# Reading a Nanobody Interface on a TRASH Domain-Containing Protein

The target is the TRASH domain-containing protein from *Sulfodiicoccus acidiphilus*. All structures and binding outcomes described here come from computer models; none has been measured.

Target sequence: MVEGSGCALCGASWGNVWRDVEGTRLFFCCEVCAVGFTNFVERAKRDAGWSKVDRVRIVGDFRGRKGSVESGGERRVYFFTLNSDGSLRTFLRTE

Starting nanobody, the first parent, numbered sequentially like the target: QVQLQESGGGLVQPGGSLRLSCAASGTLYTYSGLGWYRQAPGKERELVASIYGRLFENYAESVEGRFTISRDNVKNTLYLQMNSLKPEDTAMYYCRDGHSGSWGQGTQVTVSS

Modelled complex:
């Protein structure tokens, strides 16, 4: 049985959505996760004034996620949640 | 095509550390994701951590701040650094290459006093 390594946002092993994000091809279980992940990264870039992100780490689930992003040696951490369509519901810098 | 071999498991006391290694006989694909999974007796296999390229990492909430996934493309090896181990971390740990769907044979981690 062939399965993906897990959806980049939620970790689910099922699905068939692939998207390029920040130059890396990522697997997502569904469009909502793909859109949500992309929305988070783009919002973090806008908030930080960055043109790119070098690293992303995500922990948590739909109740709330901590997303750590890095660019050029700078690091920020955000708490975020998503609406059911993948748009950002909550977005707050916590570090 | 890709064969994976885990190592580094063992018996450790609570609060201890282990570093798991996953050696691959082929090229690990950077874009398709690499992952560590674990399975405790009577439970379903669960994702512990995954890494996509050098840019994206994801962790199970239960291991946040304690485990770190990494890879060395020169050595063709995936790592899982496990710190502050707890009895609930006891499981067989498997590495997986998401592109090929290959699994390793597993390495046992047992955390007990």
């Amino acid at each position: 049985m062939v399965e993906g390594s897990g959806c980049a946002l939620c970790g689910a092993s099922w699905g068939n959505v692939w998207r390029d994000v920040e130059g890396t091809r990522l697997f997502f279980c569904c469009e909502v996760c793909a859109v949500g992940f992309t929305n988070f990264v783009e919002r973090a870039k806008r908030d930080a004034g960055w043109s790119k992100v070098d690293r992303v780490r995500i922990v948590g689930d739909f109740r709330g996620r901590k997303g750590s992003v890095e660019s050029g040696g700078e690091r920020r951490v955000y708490f975020f949640t998503l609406n059911s369509d993948g748009s950002l519901r909550t977005f707050l810098r916590t570090e | 095509q890709v064969q994976l071999q885990e190592s580094g498991g063992g018996l450790v006391q609570p609060g201890g550390s282990l570093r798991l290694s996953c050696a691959a006989s082929g090229t690990l694909y950077t874009y398709s994701g690499l992952g560590w999974y674990r399975q405790a007796p009577g439970k379903e296999r669960e994702l512990v951590a995954s890494i996509y390229g050098r840019l994206f990492e994801n962790y199970a909430e239960s291991v946040e701040g304690r485990f770190t996934i990494s890879r060395d493309n020169v050595k063709n090896t995936l790592y899982l650094q496990m710190n502050s181990l707890k009895p609930e971390d006891t499981a067989m740990y498997y590495c997986r290459d998401g592109h090929s769907g290959s699994w390793g044979q597993g390495t046992q981690v047992t955390v007990s006093s």

## CDR2 against the target's strands and cysteine loop

Here Tyr52 to Leu with Phe56 to Tyr, both in CDR2, is predicted to lower binding, so the parent stays. In the parent, the binder's Tyr52 side chain hydrogen-bonds to the backbone of target Gly6 and packs against target Ala8, Leu26 and Phe27. Binder Phe56 fills a largely hydrophobic site formed by target Val21, Thr24, Leu26, Phe37 and Val56. Neither new side chain is placed reliably by the model. Tyr adds a polar group to the Phe56 site, which may fit less well, but the two edits cannot be separated.

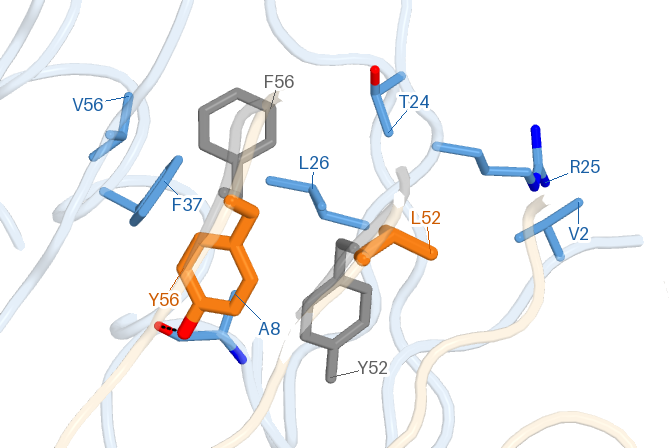
Tyr52 to Leu and Phe56 to Tyr, with the old side chains in gray, the new in orange and target residues including Ala8, Leu26, Phe37 and Val56 in blue. Throughout, dashed lines are the polar contacts of just the one model drawn; a bond that most other predictions lack is treated as absent in the text.

In the presence of Tyr59 to Ser in CDR2 and Arg96 to Leu in CDR3, binding to the target appears unaffected in the prediction, and the parent is kept. Binder Ser59 loses the packing of Tyr59 on target Val59 but keeps the backbone pairing with target Ile58. Binder Arg96 gives up a side-chain hydrogen bond to the backbone of target Gly4, and Leu96 packs on target Ser5 instead. The surviving backbone pairing may help explain why so little changes.

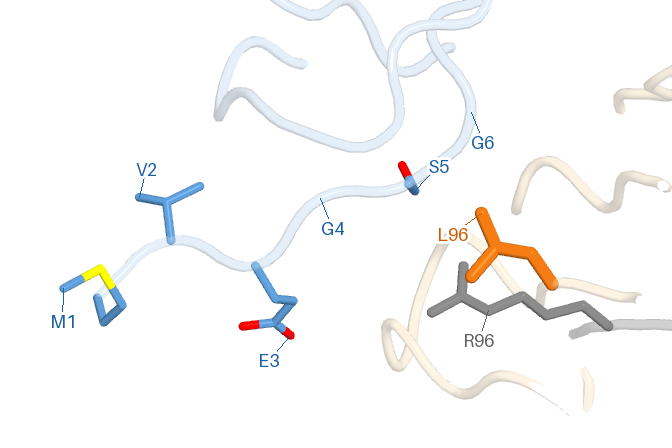
Arg96 to Leu, beside target Gly4 and Ser5.

With the parent as the baseline, Tyr52 to Gln is predicted to lower affinity for the target, and the edit is not carried forward. This mutant isolates position 52. The parent's Tyr52 offers both a hydrogen bond to the backbone of target Gly6 and aromatic packing on target Ala8, Leu26 and Phe27; the model finds no dependable position for Gln52. A long, polar side chain may settle poorly against this mostly hydrophobic patch.

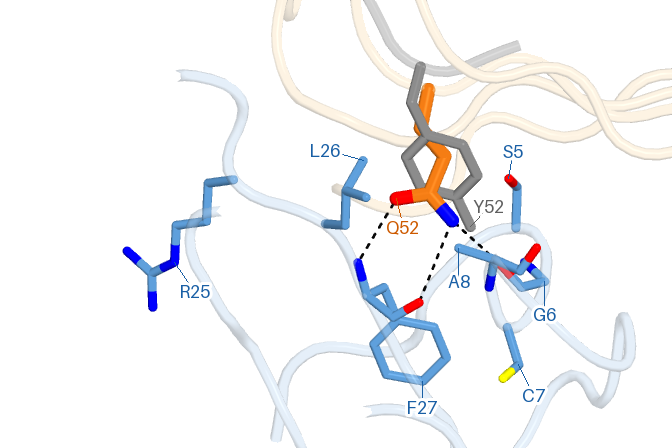
Tyr52 to Gln, near target Gly6, Ala8, Leu26 and Phe27.

Here Gly53 to Ser with Phe56 to Lys, again in CDR2, is predicted to lower binding, leaving the parent in place. Binder Gly53 has no lasting contact with the target, whereas Phe56 packs on target Val21, Thr24, Leu26, Phe37 and Val56. The positions of both replacements are uncertain. A charged Lys is a poor chemical match for so hydrophobic a site, a likely reason for the loss, though Ser53 could also contribute.

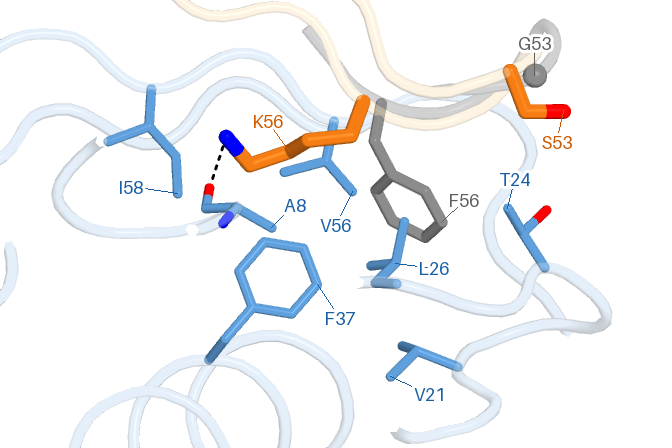
Gly53 to Ser and Phe56 to Lys, around target Val21, Leu26, Phe37 and Val56.

In the presence of Asn58 to Trp, also in CDR2, binding to the target appears greatly enhanced in the prediction, and this mutant becomes the parent. Asn58 uses its side chain to hydrogen-bond to the backbone of target Ala8 and Leu9. Trp58 keeps the link to Leu9 and adds packing on target Leu9, Cys10, Gly11 and Ile58. Elsewhere, binder Arg96 gains a salt bridge with target Glu3, while binder Tyr31 no longer packs on target Arg25. The broad aromatic surface of Trp probably suits this site better than the small, polar Asn.

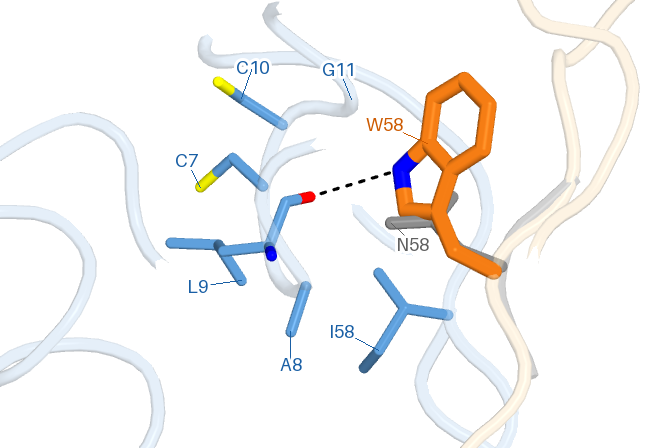
Asn58 to Trp, against target Leu9, Cys10, Gly11 and Ile58.

## CDR3 at the N-terminal loop, and CDR2 again

With the parent as the baseline, Gly98 to Ser in CDR3 is predicted to lower affinity for the target by a large margin, and the parent remains. Gly98 makes a hydrogen bond from its own backbone to target Ser5. Ser98 loses that bond but packs on target Gly4 and Ser5, and several other binder residues gain contacts with Ser5. The contact tally therefore does not explain the size of the drop. Glycine has no side chain, so even a small one may disturb this loop.

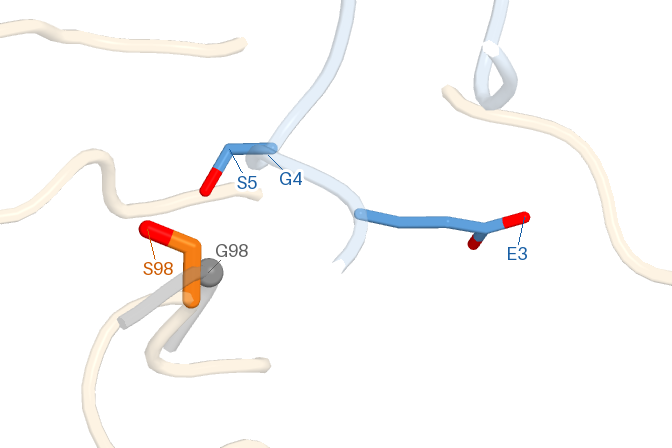
Gly98 to Ser, beside target Glu3, Gly4 and Ser5.

Here Phe56 to Leu with Tyr59 to Phe is predicted to keep binding level, and the parent is retained. Binder Leu56 no longer reaches target Val21, Glu22 or Thr24, but it still packs on Leu26, Phe37 and Val56 and adds Ala8. Binder Phe59 keeps its packing on target Arg57 and its backbone pairing with Ile58, losing only the contact with Val59. Leu is hydrophobic like Phe, which may be enough to hold the core of the site.

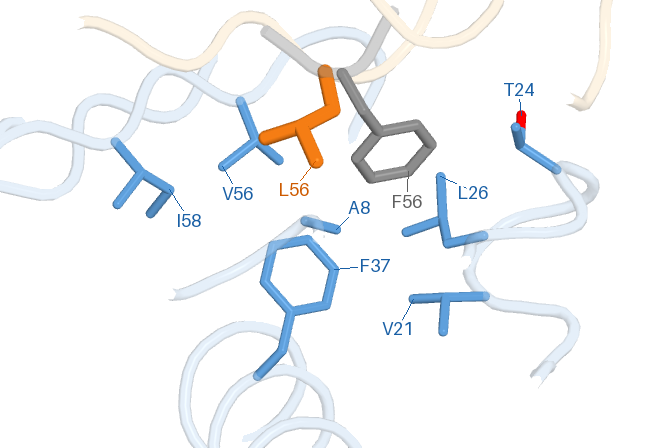
Phe56 to Leu, among target Ala8, Leu26, Phe37 and Val56.

In the presence of Ser50 to Tyr and Glu57 to Ile, binding to the target appears greatly diminished in the prediction, so neither edit is kept. Both positions are in CDR2. Binder Ser50 packs on target Ser5; binder Glu57 forms salt bridges with target Arg55 and Arg57 and pairs through its backbone with Val56 and Ile58. Neither replacement has a well-defined modelled position. Ile carries no charge to answer the two arginines, a plausible cause, but the bulkier Tyr50 may matter too.

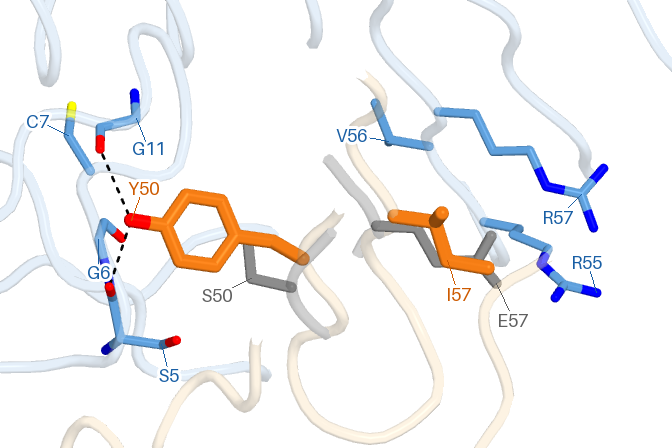
Ser50 to Tyr and Glu57 to Ile, near target Ser5, Arg55 and Arg57.

## CDR1 and its neighbours in CDR2

With the parent as the baseline, Tyr31 to Asn with Gly33 to Trp, both in CDR1, is predicted to raise affinity for the target, and this mutant becomes the parent. Binder Tyr31 has no lasting contact here, and Asn31 only grazes target Thr24. Gly33 hydrogen-bonds through its backbone to target Ser5; Trp33 instead packs on Ser5 and Gly6, and its side chain hydrogen-bonds to the backbone of Gly6. The salt bridge between binder Arg96 and target Glu3 disappears. The added aromatic surface of Trp33 may drive the gain, although the edits were not tested apart.

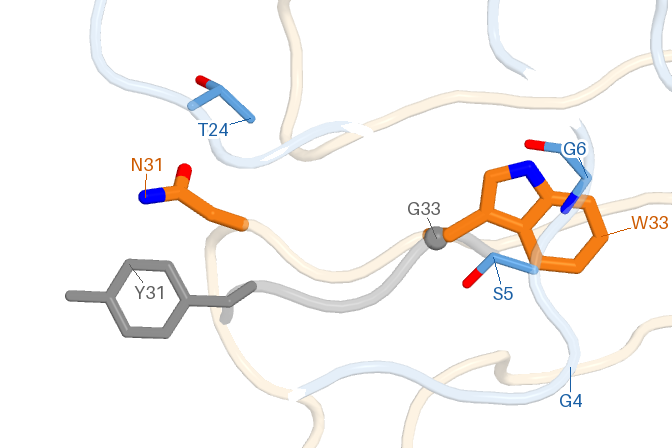
Tyr31 to Asn and Gly33 to Trp, near target Ser5, Gly6 and Thr24.

Here Glu57 to Arg with Tyr59 to Asp is predicted to lower binding severely, and the parent stands. Binder Glu57 bridges target Arg55 and Arg57, while Tyr59 packs on target Val59 and pairs through its backbone with Ile58. The model cannot settle either new side chain. Arg57 on the binder would bring positive charge towards two target arginines, so repulsion is a reasonable inference, with Asp59 as a possible second cause.

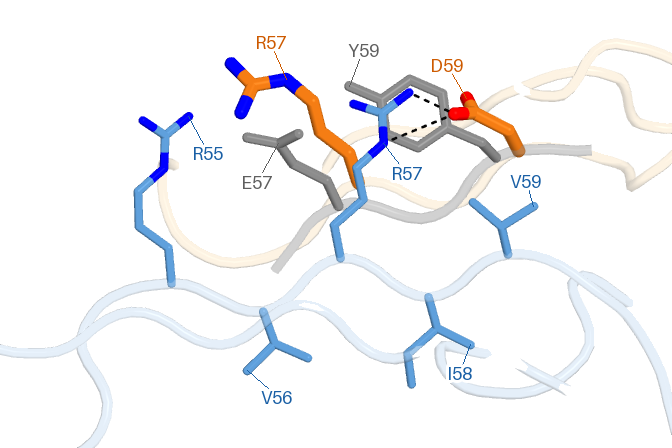
Glu57 to Arg and Tyr59 to Asp, facing target Arg55, Arg57, Ile58 and Val59.

In the presence of Leu55 to Trp in CDR2 and Arg96 to His in CDR3, binding to the target appears greatly diminished in the prediction, and the parent is unchanged. Yet Trp55 gains contacts, packing on target Glu22, Thr24, Leu26, Phe37, Asp54 and Val56, and His96 hydrogen-bonds to target Ser5. At the same time, binder Trp33 and Tyr52 lose their hydrogen bonds to the backbone of target Gly6. Bulky Trp55 may disturb its neighbours, but the contacts alone do not account for so large a loss.

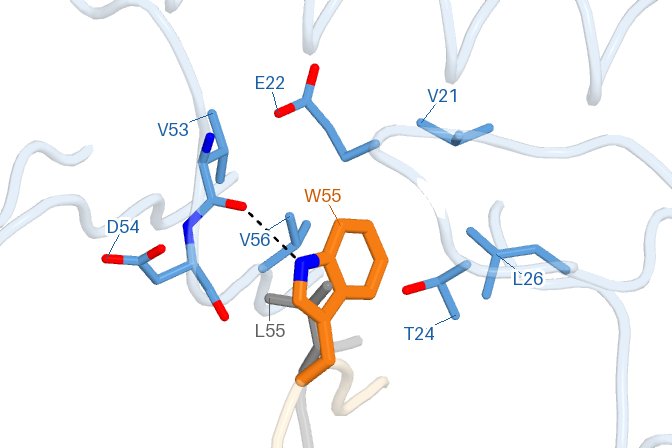
Leu55 to Trp, among target Glu22, Thr24, Leu26, Asp54 and Val56.

With the parent as the baseline, Ser32 to Pro in CDR1 with Tyr52 to Arg in CDR2 is predicted to lower affinity for the target sharply, and neither edit is carried forward. Binder Ser32 lacks a lasting contact. Tyr52 hydrogen-bonds to the backbone of target Gly6 and Phe27 and packs on Ala8 and Leu26. Both new side chains are poorly defined in the model. A long, charged Arg seems ill suited to this patch, though Pro32 could also alter the shape of CDR1.

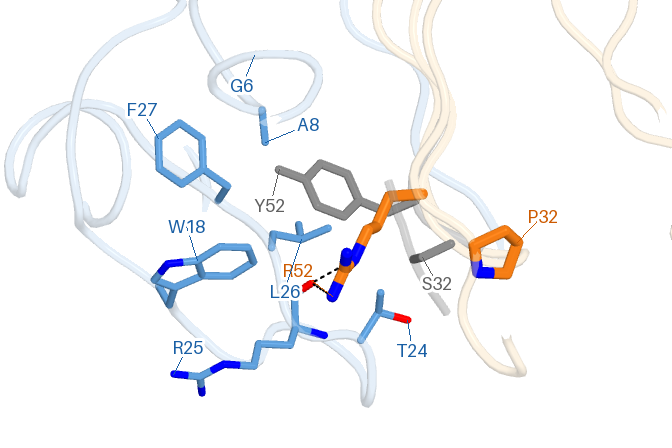
Ser32 to Pro and Tyr52 to Arg, near target Gly6, Ala8, Leu26 and Phe27.

## CDR3 beside the target's first residues

Here Gly98 to Tyr with Gly101 to Lys, both in CDR3, is predicted to lower binding greatly, and the parent is kept. Binder Gly98 pairs backbone to backbone with target Glu3; Tyr98 loses this and packs on target Trp18. Position 101 has no lasting contact before or after. Binder Trp33 also loses its hydrogen bond to the backbone of target Gly6. A large side chain at position 98 may disturb the loop, but Lys101 cannot be excluded as a cause.

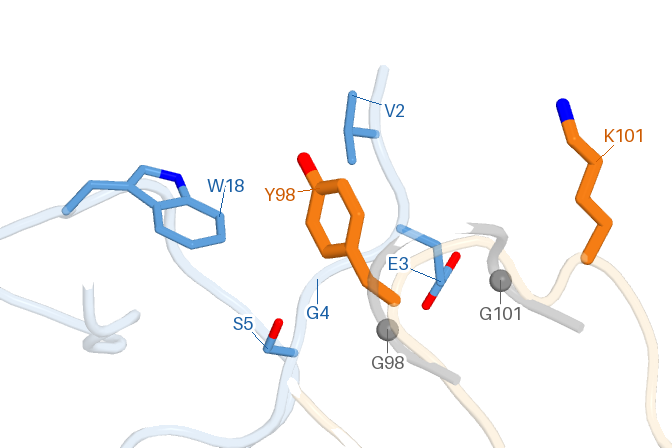
Gly98 to Tyr and Gly101 to Lys, near target Glu3 and Trp18.

In the presence of Tyr52 to Asp in CDR2 and Arg96 to Gly in CDR3, binding to the target appears greatly diminished in the prediction, and the parent stays. Binder Tyr52 has the same hydrogen bonds and packing as before, while Arg96 makes only slight contact with target Gly4. Neither replacement is confidently positioned. Placing a negative charge against target Ala8 and Leu26 is probably unfavourable, but the share owed to Gly96 is unknown.

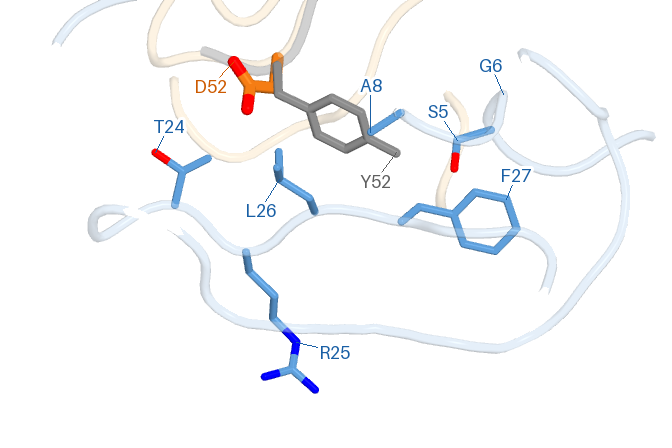
Tyr52 to Asp, near target Gly6, Ala8, Leu26 and Phe27.

With the parent as the baseline, Gly101 to Asp is predicted to lower affinity for the target, and the edit is dropped. This mutant tests position 101 alone. Gly101 has no lasting contact; Asp101 comes only marginally into contact with target Glu3, and binder Trp33 loses its hydrogen bond to the backbone of target Gly6. Asp and Glu are both negatively charged, so mild repulsion may contribute.

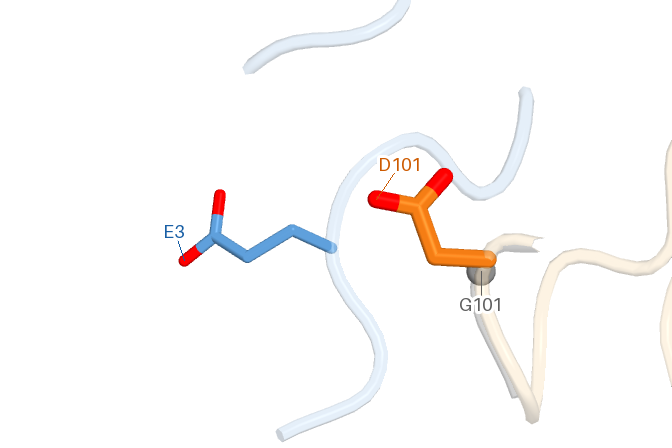
Gly101 to Asp, beside target Glu3.

## CDR2 and CDR1 side by side

Here Tyr52 to Thr with Leu55 to Gln, both in CDR2, is predicted to raise binding, and this mutant becomes the parent. Binder Thr52 gives up Tyr52's hydrogen bonds and its packing on target Ala8, keeping only target Leu26. Gln55 hydrogen-bonds to target Thr24, still packs on Asp54 and retains the backbone pairing with Val56. The polar Gln may suit Thr24 and Asp54 better than Leu does, though the pair was not split.

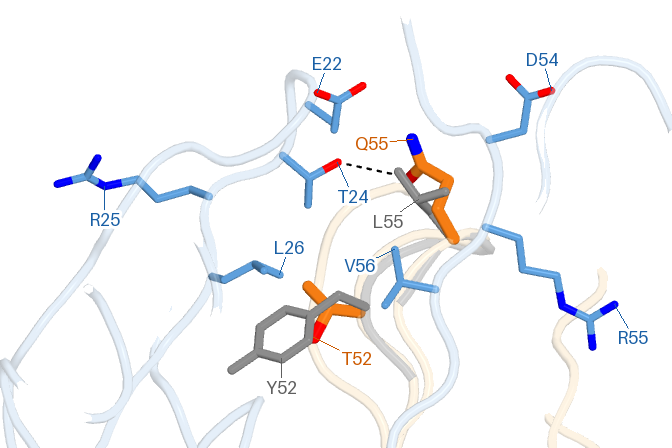
Tyr52 to Thr and Leu55 to Gln, near target Thr24, Leu26, Asp54 and Val56.

In the presence of Trp33 to Phe in CDR1 and Phe56 to Asn in CDR2, binding to the target appears greatly diminished in the prediction, so the parent holds. Binder Trp33 packs on target Ser5 and Gly6 and hydrogen-bonds to the backbone of Gly6; Phe56 occupies its hydrophobic site. Neither new side chain is modelled reliably. Phe cannot replace the hydrogen bond of Trp's side chain, and polar Asn suits the Phe56 site poorly; either could underlie the loss.

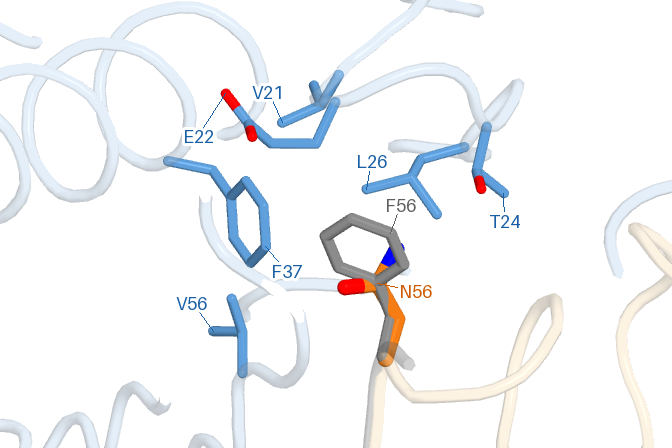
Phe56 to Asn, laid onto the earlier design's pose, near target Val21, Leu26, Phe37 and Val56.

With the parent as the baseline, Gln55 to Gly with Glu57 to Asp is predicted to lower affinity for the target strongly, and the parent is retained. Binder Gly55 keeps only the backbone pairing with target Val56, losing the hydrogen bond to Thr24 and the packing on Asp54. Asp57 keeps its backbone pairing and bridges both target Arg55 and Arg57. The lost side chain at position 55 is the more visible change, but the shorter acid at 57 may also matter.

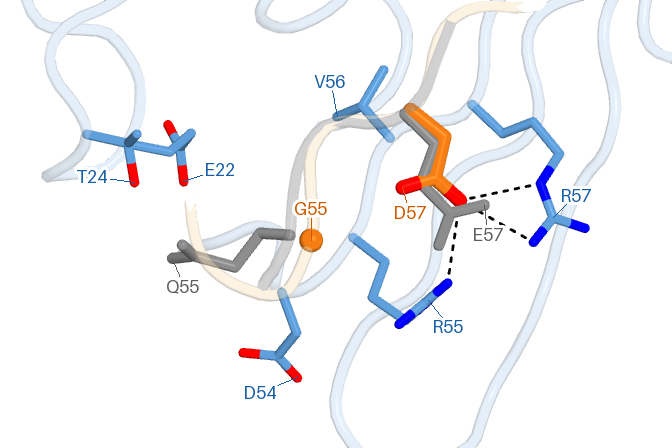
Gln55 to Gly and Glu57 to Asp, near target Thr24, Asp54, Arg55 and Arg57.

## The finished complex

The best design overall is the mutant that introduced Thr52 and Gln55. It also carries Asn31, Trp33 and Trp58, and its predicted binding is far stronger than that of the starting nanobody.

Final nanobody sequence: QVQLQESGGGLVQPGGSLRLSCAASGTLYTNSWLGWYRQAPGKERELVASITGRQFEWYAESVEGRFTISRDNVKNTLYLQMNSLKPEDTAMYYCRDGHSGSWGQGTQVTVSS

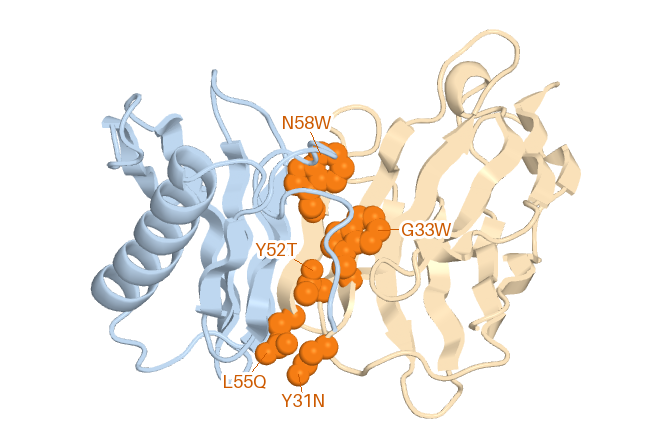
The whole final complex, with the target in pale blue, the binder in pale orange and the side chains that differ from the start as orange spheres.

## What this target wants from a binder

The predictions favor a CDR2-centred interface. The clearest lesson is Trp at position 58, tested alone, where a broad aromatic covers target Leu9, Cys10, Gly11 and Ile58. Position 56 favors a hydrophobic side chain: Phe serves well and Leu is tolerated, while mutants with Tyr, Lys or Asn there all fall back, each alongside a second edit.

Position 57 favors Glu facing target Arg55 and Arg57; mutants with Ile, Arg or even Asp fare much worse, again in pairs. Trp33 and Gln55 each arrive in an improved pair, so their individual credit is open. Position 52 follows no simple rule: Gln alone does harm, yet Thr succeeds beside Gln55. Position 59 appears more forgiving, accepting Ser or Phe in paired edits, but not Asp beside Arg57.

In CDR3, the predictions favor leaving Gly98 and Gly101 alone, since Ser98 and Asp101 each do harm singly. Above all, they advise against placing polar or charged groups in the hydrophobic site around target Leu26 and Phe37, positive charge beside the target's arginines, or trust in contact number alone.